# Mutating a minibinder against an SseB N-terminal domain protein

The target is an SseB protein N-terminal domain-containing protein from Actinomycetes, and the sequence used may be a single domain of it.

Target sequence: MSSASVPTMFSVGEQAAVRGAFELADYVGELNMLPLDSGDEVCFVLAQADLLSLTGDIRVLEQVLQQVVGRKVWVLASVDGETVPFG

Starting binder, 68 residues in three helices: SAVEERARELVRRLFPIMREIVARVPDPAEYERLRRAGALPISPEARRRLDEFFREFPEFQEFARRNQ

Predicted starting complex, target first:
């Protein structure tokens, strides 16, 4: 219900875990995704370029997200192009 | 909600595990090469903690199975 626009991509539990991972990396802003043709990869896009993680290393965040969603994950600070909202 | 609180606890447990794995390969280029090859070095301690994690959070078992 809370994410009717993305219910087929992520379960409620997955969505909550993704939000929790970003919160632990000190990001609570808008979260978007680049549409990818492959179902094997996920690209999260931040609305704000300030990515501060608990590790100071985006790779740790990507690994946590990868374990949560079970696909290869990238986290980008911004992109030119069309994105869709994550939640 | 209870699901959201459990999900946050789950990722709180994951962060130190993943930090250890990433720290074993400090060079970003080498890290990415090993990540793509599925060859990141995982210590026996990190492996055990991951196994405990999947046992402790059974409400995430379905997507965890799909994600292997």
């Amino acid at each position: 219900m809370s994410s009717a626009s993305v219910p087929t991509m992520f379960s409620v539990g997955e969505q909550a875990a993704v939000r929790g991972a970003f919160e632990l990396a000190d990001y609570v802003g808008e979260l978007n995704m680049l549409p990818l043709d492959s179902g094997d990869e996920v690209c999260f896009v931040l609305a704000q370029a300030d990515l501060l993680s608990l590790t100071g290393d985006i790779r740790v965040l990507e690994q946590v997200l990868q374990q949560v969603v079970g696909r290869k994950v990238w986290v980008l600070a911004s992109v030119d192009g069309e994105t869709v909202p994550f939640g | 909600s209870a699901v959201e609180e459990r999900a946050r606890e789950l990722v709180r447990r994951l962060f130190p595990i993943m930090r250890e794995i990433v720290a074993r390969v400090p060079d970003p280029a080498e890290y990415e090469r090993l990540r793509r090859a599925g060859a990141l070095p995982i210590s026996p301690e990190a492996r055990r903690r991951l196994d405990e994690f999947f046992r402790e959070f059974p409400e995430f078992q379905e997507f965890a199975r799909r994600n292997q």

The site is largely helical. One stretch of the target supplies small and nonpolar side chains, including A16, A17, A21 and L24, with E23 alongside. Another supplies V60, L61, V64 and V68 among the polar R59, Q63 and Q67, and K72 lies on a strand beyond it.

All structures here, and the effects of all mutations, come from computation rather than measurement. Each round mutates the best design so far and is compared with it.

## Round 1: E20R

Binder E20, in helix 1, has no stable contact with the target. Going by predicted binding, is E20R one to keep or toss?

Either, as predicted binding is essentially unaffected. The arginine finds no partner, which probably explains why reversing the charge matters so little. The starting design stays.

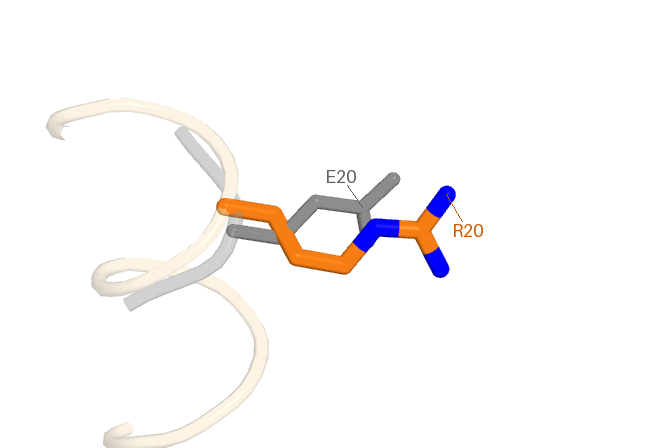
E20R, with no target residue near enough to draw; close-ups show the old side chain in gray, the new one in orange and target residues in blue. Throughout, dashed lines are the polar contacts of just the one model drawn; the text follows the consensus of the predictions, so the two can differ.

## Round 2: E4D/F15N/D27G

In binder helix 1, E4 rests on target A16, and F15 lies against target A21, L24, V60, L61 and V64. Binder D27, in a loop, grazes target R59. Is the target expected to be bound less tightly after E4D/F15N/D27G?

Yes, far less tightly. The variant cannot be placed reliably on the target, and it is dropped. Putting a small polar amide where a ring covered nonpolar surface is the likeliest cause, though the three mutations cannot be separated.

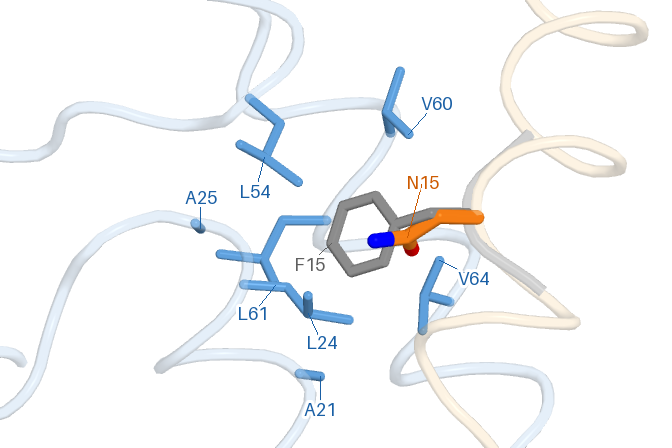
F15N laid onto the earlier design's pose, with target A21, L24, V60, L61 and V64.

## Round 3: V22K

Binder V22, late in helix 1, sits against target R59 and V60. What is the verdict on V22K: tighter, looser or the same predicted binding?

Much looser, with no dependable pose, so V22 stays. This mutation comes alone, so the loss belongs to it. Lysine probably fits poorly where a compact nonpolar group meets V60, and it would bring a positive charge close to R59.

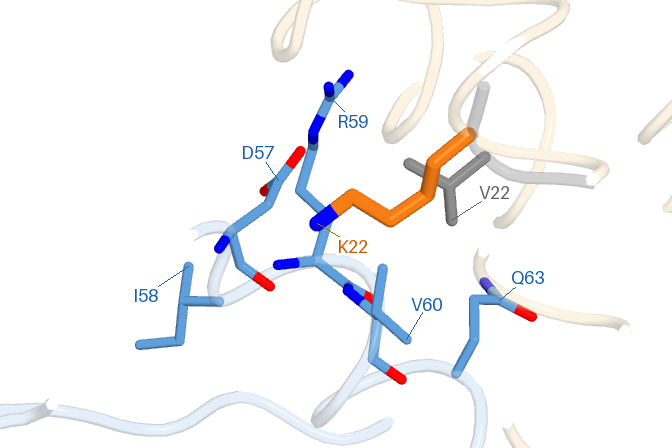
V22K laid onto the earlier design's pose, with target D57, I58, R59, V60 and Q63.

## Round 4: F15S/V25S/E32L

Binder F15 covers the target's nonpolar patch around L24 and V64. Binder V25, in a loop, makes a backbone hydrogen bond to target R59, and E32 in helix 2 forms a salt bridge with target K72. Does F15S/V25S/E32L make the modelled association less stable?

Yes, far less stable. No trustworthy pose emerges, and the variant is discarded. Serine cannot fill a phenyl ring's space and leucine cannot form a salt bridge. Suspicion falls on position 15 again, but it is not tested alone.

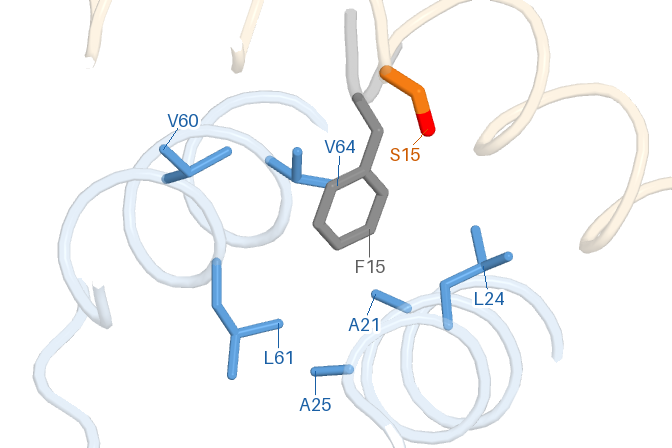
F15S laid onto the earlier design's pose, with target A21, L24, A25, V60, L61 and V64.

## Round 5: M18L/E32K/F54L

Binder M18, in helix 1, contacts target Q63, V64 and Q67. Binder E32 pairs with target K72, and F54 in helix 3 brushes target Q67. For predicted binding, should M18L/E32K/F54L be kept or tossed?

Either would do, since the prediction hardly moves, and the starting design stays. L18 keeps the methionine's partners, while K32 and L54 make no lasting contact. Binder Y31 leaves target Q63, and binder R35 gains a backbone hydrogen bond with target K72. The E32 salt bridge appears dispensable, at least in this combination.

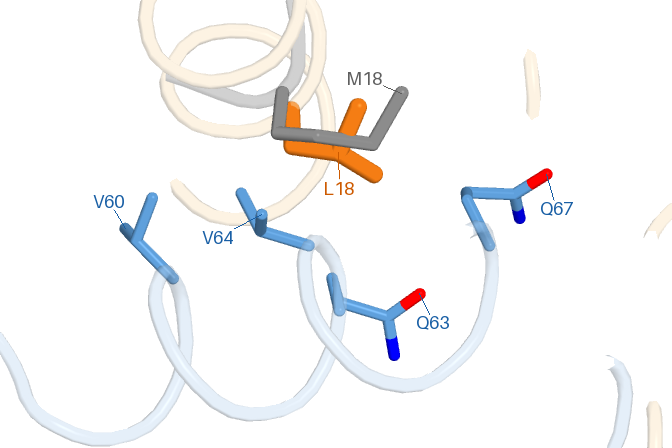
M18L, with target V60, Q63, V64 and Q67.

## Round 6: V11I/F63L/N67Q

Binder V11, in helix 1, meets target A17, A21 and L24. In helix 3, F63 leans on target V68, and N67 skims target Q67 and G70. Is the target predicted to be held less tightly after V11I/F63L/N67Q?

No, about equally tightly, and the mutations are not carried forward. Binder I11 retains the valine's contacts and adds target G20, which suggests room for a slightly larger branched side chain. Binder L63 loses target V68, while binder Q67 settles against target G70. Gains and losses may cancel.

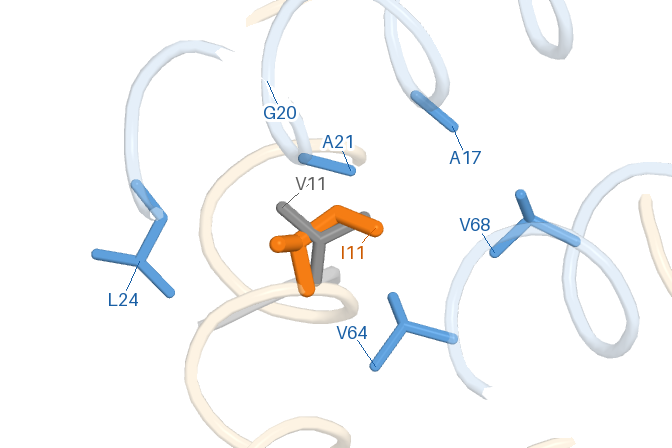
V11I, with target A17, G20, A21, L24, V64 and V68.

## Round 7: M18L

Binder M18, which touches target Q63, V64 and Q67, now changes by itself. Does M18L give tighter, looser or the same predicted binding?

About the same, so M18 remains. Leucine holds on to Q63 and V64, though here it loses Q67. A medium-sized nonpolar side chain seems to be enough.

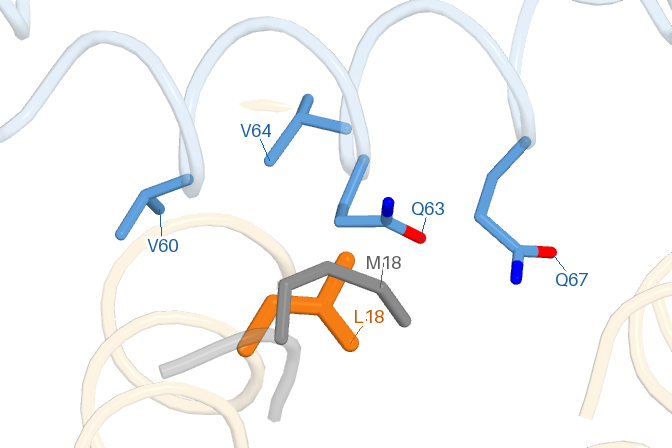
M18L as a single mutation, with target V60, Q63, V64 and Q67.

## Round 8: E4A

Binder E4, near the start of helix 1, rests on target A16. Does E4A make the computed association less stable?

No, stability is about the same, and E4 stays. The alanine only grazes A16. The glutamate had no salt bridge to lose, and its contact probably contributes little.

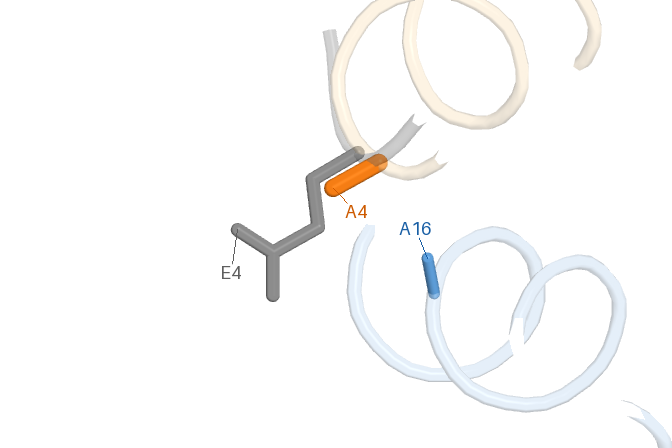
E4A, with target A16.

## Round 9: A23R/F54Q/E56D

Binder A23 in helix 1 and E56 in helix 3 have no consistent target contact, and binder F54 brushes target Q67. Judged on predicted binding, is A23R/F54Q/E56D a keep or a toss?

Keep. Predicted binding improves, and this becomes the best design so far. Binder R23 forms a salt bridge with target D57, while Q54 and D56 have no steady partner. Binder R8 and F60 gain contact with target A16 and Q67 respectively, and binder M18 loses target Q63. The new charge pair is a plausible reason for the gain, but no variant isolates it.

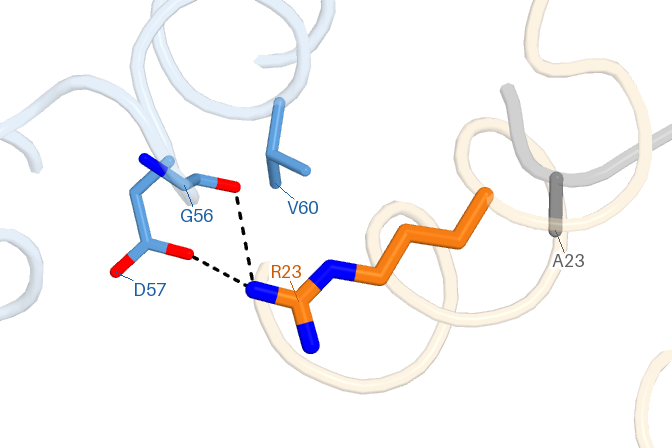
A23R, with target G56, D57 and V60.

## Round 10: P28E

In the new best design, binder P28 at the start of helix 2 lies against target R59. Will P28E leave the target less tightly bound in the prediction?

No, about as tightly as before, so P28 is retained. The glutamate only skims R59, and small contacts along helix 1 reshuffle. Placing opposite charges near each other does not guarantee a salt bridge.

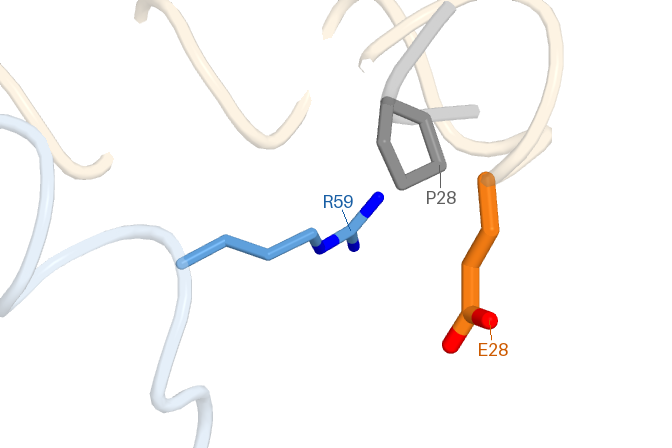
P28E, with target R59.

## Round 11: E4Q/P26T/Y31H

Binder E4 now touches target V12 and A16. Binder P26, in the loop, makes a backbone hydrogen bond to target R59, and Y31 in helix 2 rests on target Q63. With E4Q/P26T/Y31H, is predicted binding tighter, looser or the same?

Far looser, and the variant is set aside. Q4 and T26 keep only glancing contacts, H31 meets R59 instead of Q63, and the salt bridge from binder R23 to target D57 disappears. Since position 4 tolerates alanine, the loss of proline's rigidity or tyrosine's reach is the likelier cause.

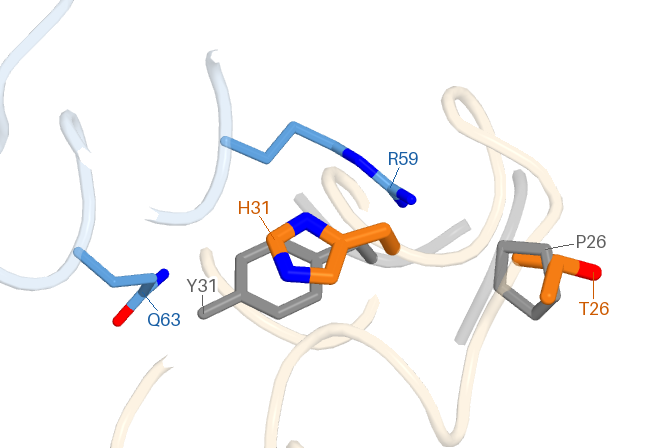
Y31H and P26T, with the old binder laid onto the new pose and target R59 and Q63 drawn.

## Round 12: E4P

Binder E4 again starts out against target V12 and A16. Is the association predicted to be less stable with E4P?

No, its stability is little changed, and E4 stays. The proline keeps V12 and lets go of A16. Proline usually disrupts helices, but it is often tolerated in the first turn, which may be why it passes here.

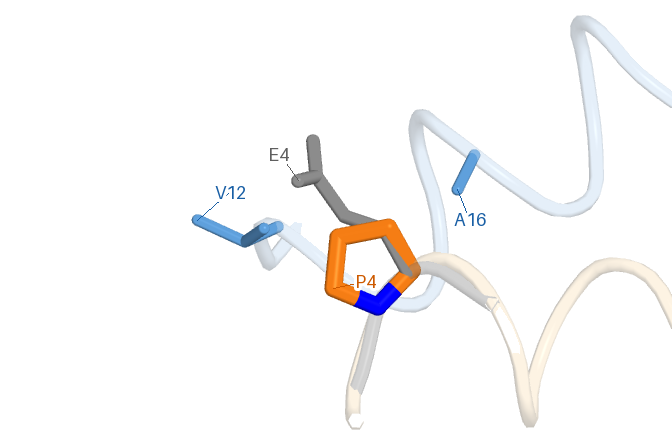
E4P, with target V12 and A16.

## Round 13: V11A/F60W/N67L

Binder V11 contacts target A17 and A21. In helix 3, F60 lies on target Q67, and N67 lightly touches target E14, V69, G70 and R71. On predicted binding, keep or toss V11A/F60W/N67L?

Toss. Predicted binding worsens sharply, and the binder has no reliable placement. Alanine may leave a gap that valine and isoleucine fill, or tryptophan may crowd the interface. Neither idea is tested separately.

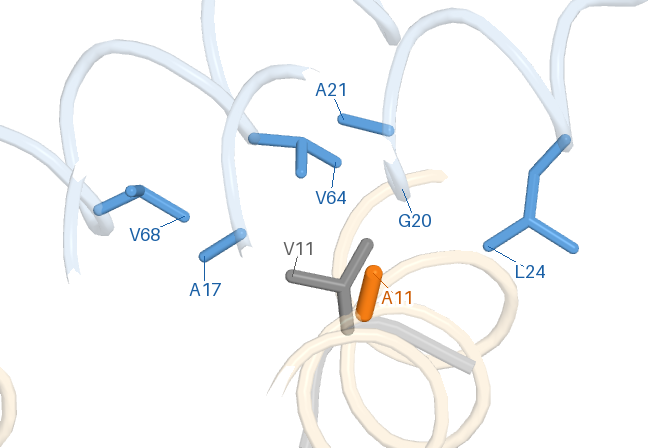
V11A, with target A17, G20, A21, L24, V64 and V68.

## Round 14: E4D/A7L/F15Y

In binder helix 1, E4 touches target V12 and A16, A7 sits against target G13 and A17, and F15 covers target L24, A25, V60, L61 and V64. Is the target expected to be bound less tightly after E4D/A7L/F15Y?

Yes, much less tightly, so the mutations are dropped. D4 shifts to target G13, and L7 meets target G13 and E14. Y15 hydrogen bonds to target D57 but loses V64, and binder R8 loses its salt bridge with target E23. The bulkier leucine or the added hydroxyl may push helix 1 out of place, at a cost the new hydrogen bond does not repay.

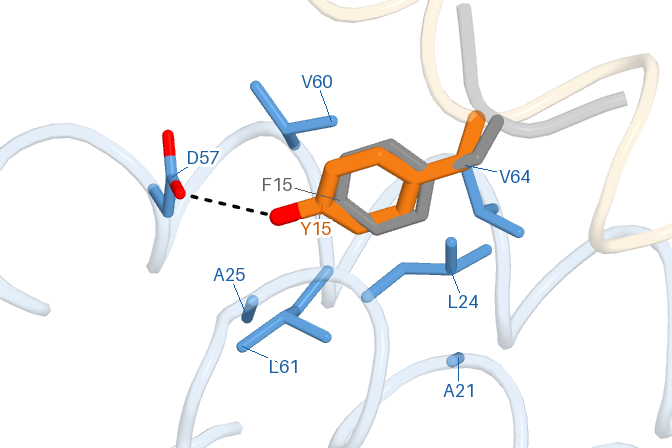
F15Y, with target A21, L24, A25, D57, V60, L61 and V64.

## Round 15: E59A

Binder E59, in helix 3, makes no sustained contact with the target. What is the call on E59A: tighter, looser or the same predicted binding?

Tighter, and this becomes the best design so far. The alanine has no steady target contact either, but the pose shifts. Binder A7 trades target G13 for A16, binder V11 and R12 gain target L24, and binder E4 leaves target V12 and A16. The contacts do not explain how the mutation causes this. Alanine's preference for helices may play a part.

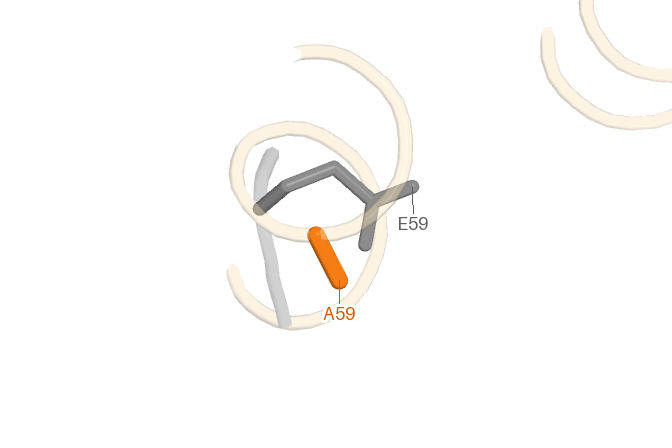
E59A, with no target residue near enough to draw.

## Round 16: V3S/R35Q/L50H

Binder V3 grazes target A16, and L50 in helix 3 rests on target Q67. Binder R35, in helix 2, forms a salt bridge with target E62 and hydrogen bonds to target Q66 and the V73 backbone, while lying against the like-charged K72. Does V3S/R35Q/L50H make the modelled association less stable?

Yes, far less stable, and the variant is not kept. S3 still grazes A16, while Q35 and H50 only brush Q67. Binder Y31 moves its hydrogen bond from target Q63 to Q67. Glutamine lacks arginine's charge and length, so losing that polar network is the likeliest cause, though L50H may contribute.

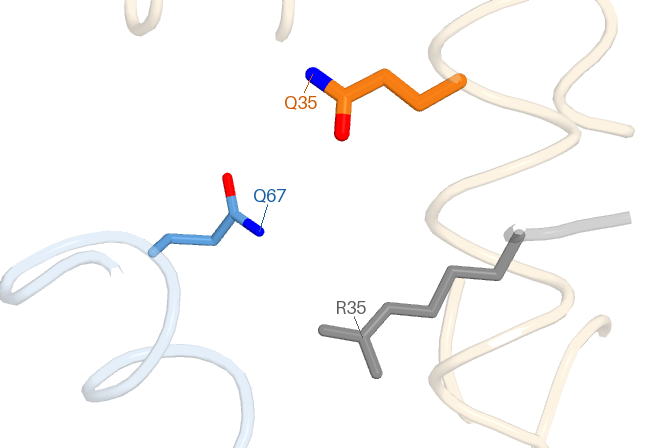
R35Q, with the old binder laid onto the new pose and target Q67 drawn.

## The final design

The best design overall comes from round 15 and carries A23R/F54Q/E56D/E59A. Its predicted binding is far better than the starting design's, and its interface is modelled with confidence.

Final sequence: SAVEERARELVRRLFPIMREIVRRVPDPAEYERLRRAGALPISPEARRRLDEFQRDFPAFQEFARRNQ

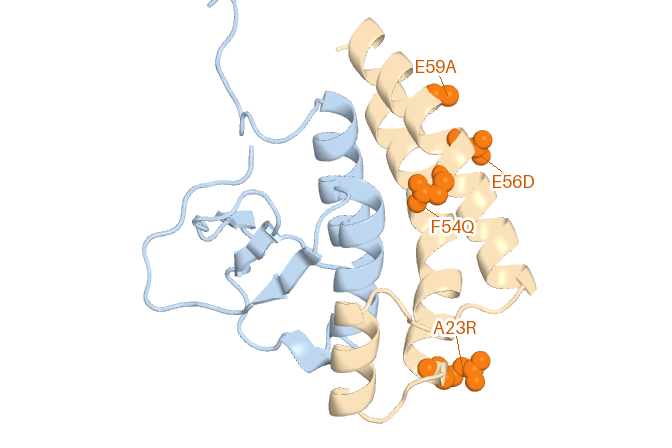
The final complex, with the target in pale blue, the binder in pale orange and the side chains that differ from the start as orange spheres.

## What this target wants from a binder

The predictions favor a nonpolar face on binder helix 1, laid across target A17, A21, L24, V60 and V64. That face has a small residue at 7, valine or isoleucine at 11, phenylalanine at 15, methionine or leucine at 18, and valine at 22. In helix 3, binder L50 adds contact with target Q67, and F57 with target A17 and V68.

Around this core, they favor polar side chains that reach their partners: binder R8 to target E23, Y31 to target Q63, and R35 to target E62, Q66 and V73. They also favor A23R/F54Q/E56D as a set, although the R23 salt bridge is not among the final contacts and Q54 now hydrogen bonds to target Q67. Alanine at binder position 59 helps in the model without touching the target, while positions 4, 20 and 28 tolerate the single mutations tried.

The clearest thing to avoid is lysine at binder position 22. The predictions also disfavor polar replacements for F15, shrinking V11, enlarging A7 or F60, and replacing P26, Y31, R35 or L50, though each of those warnings rests on mutations made in combination.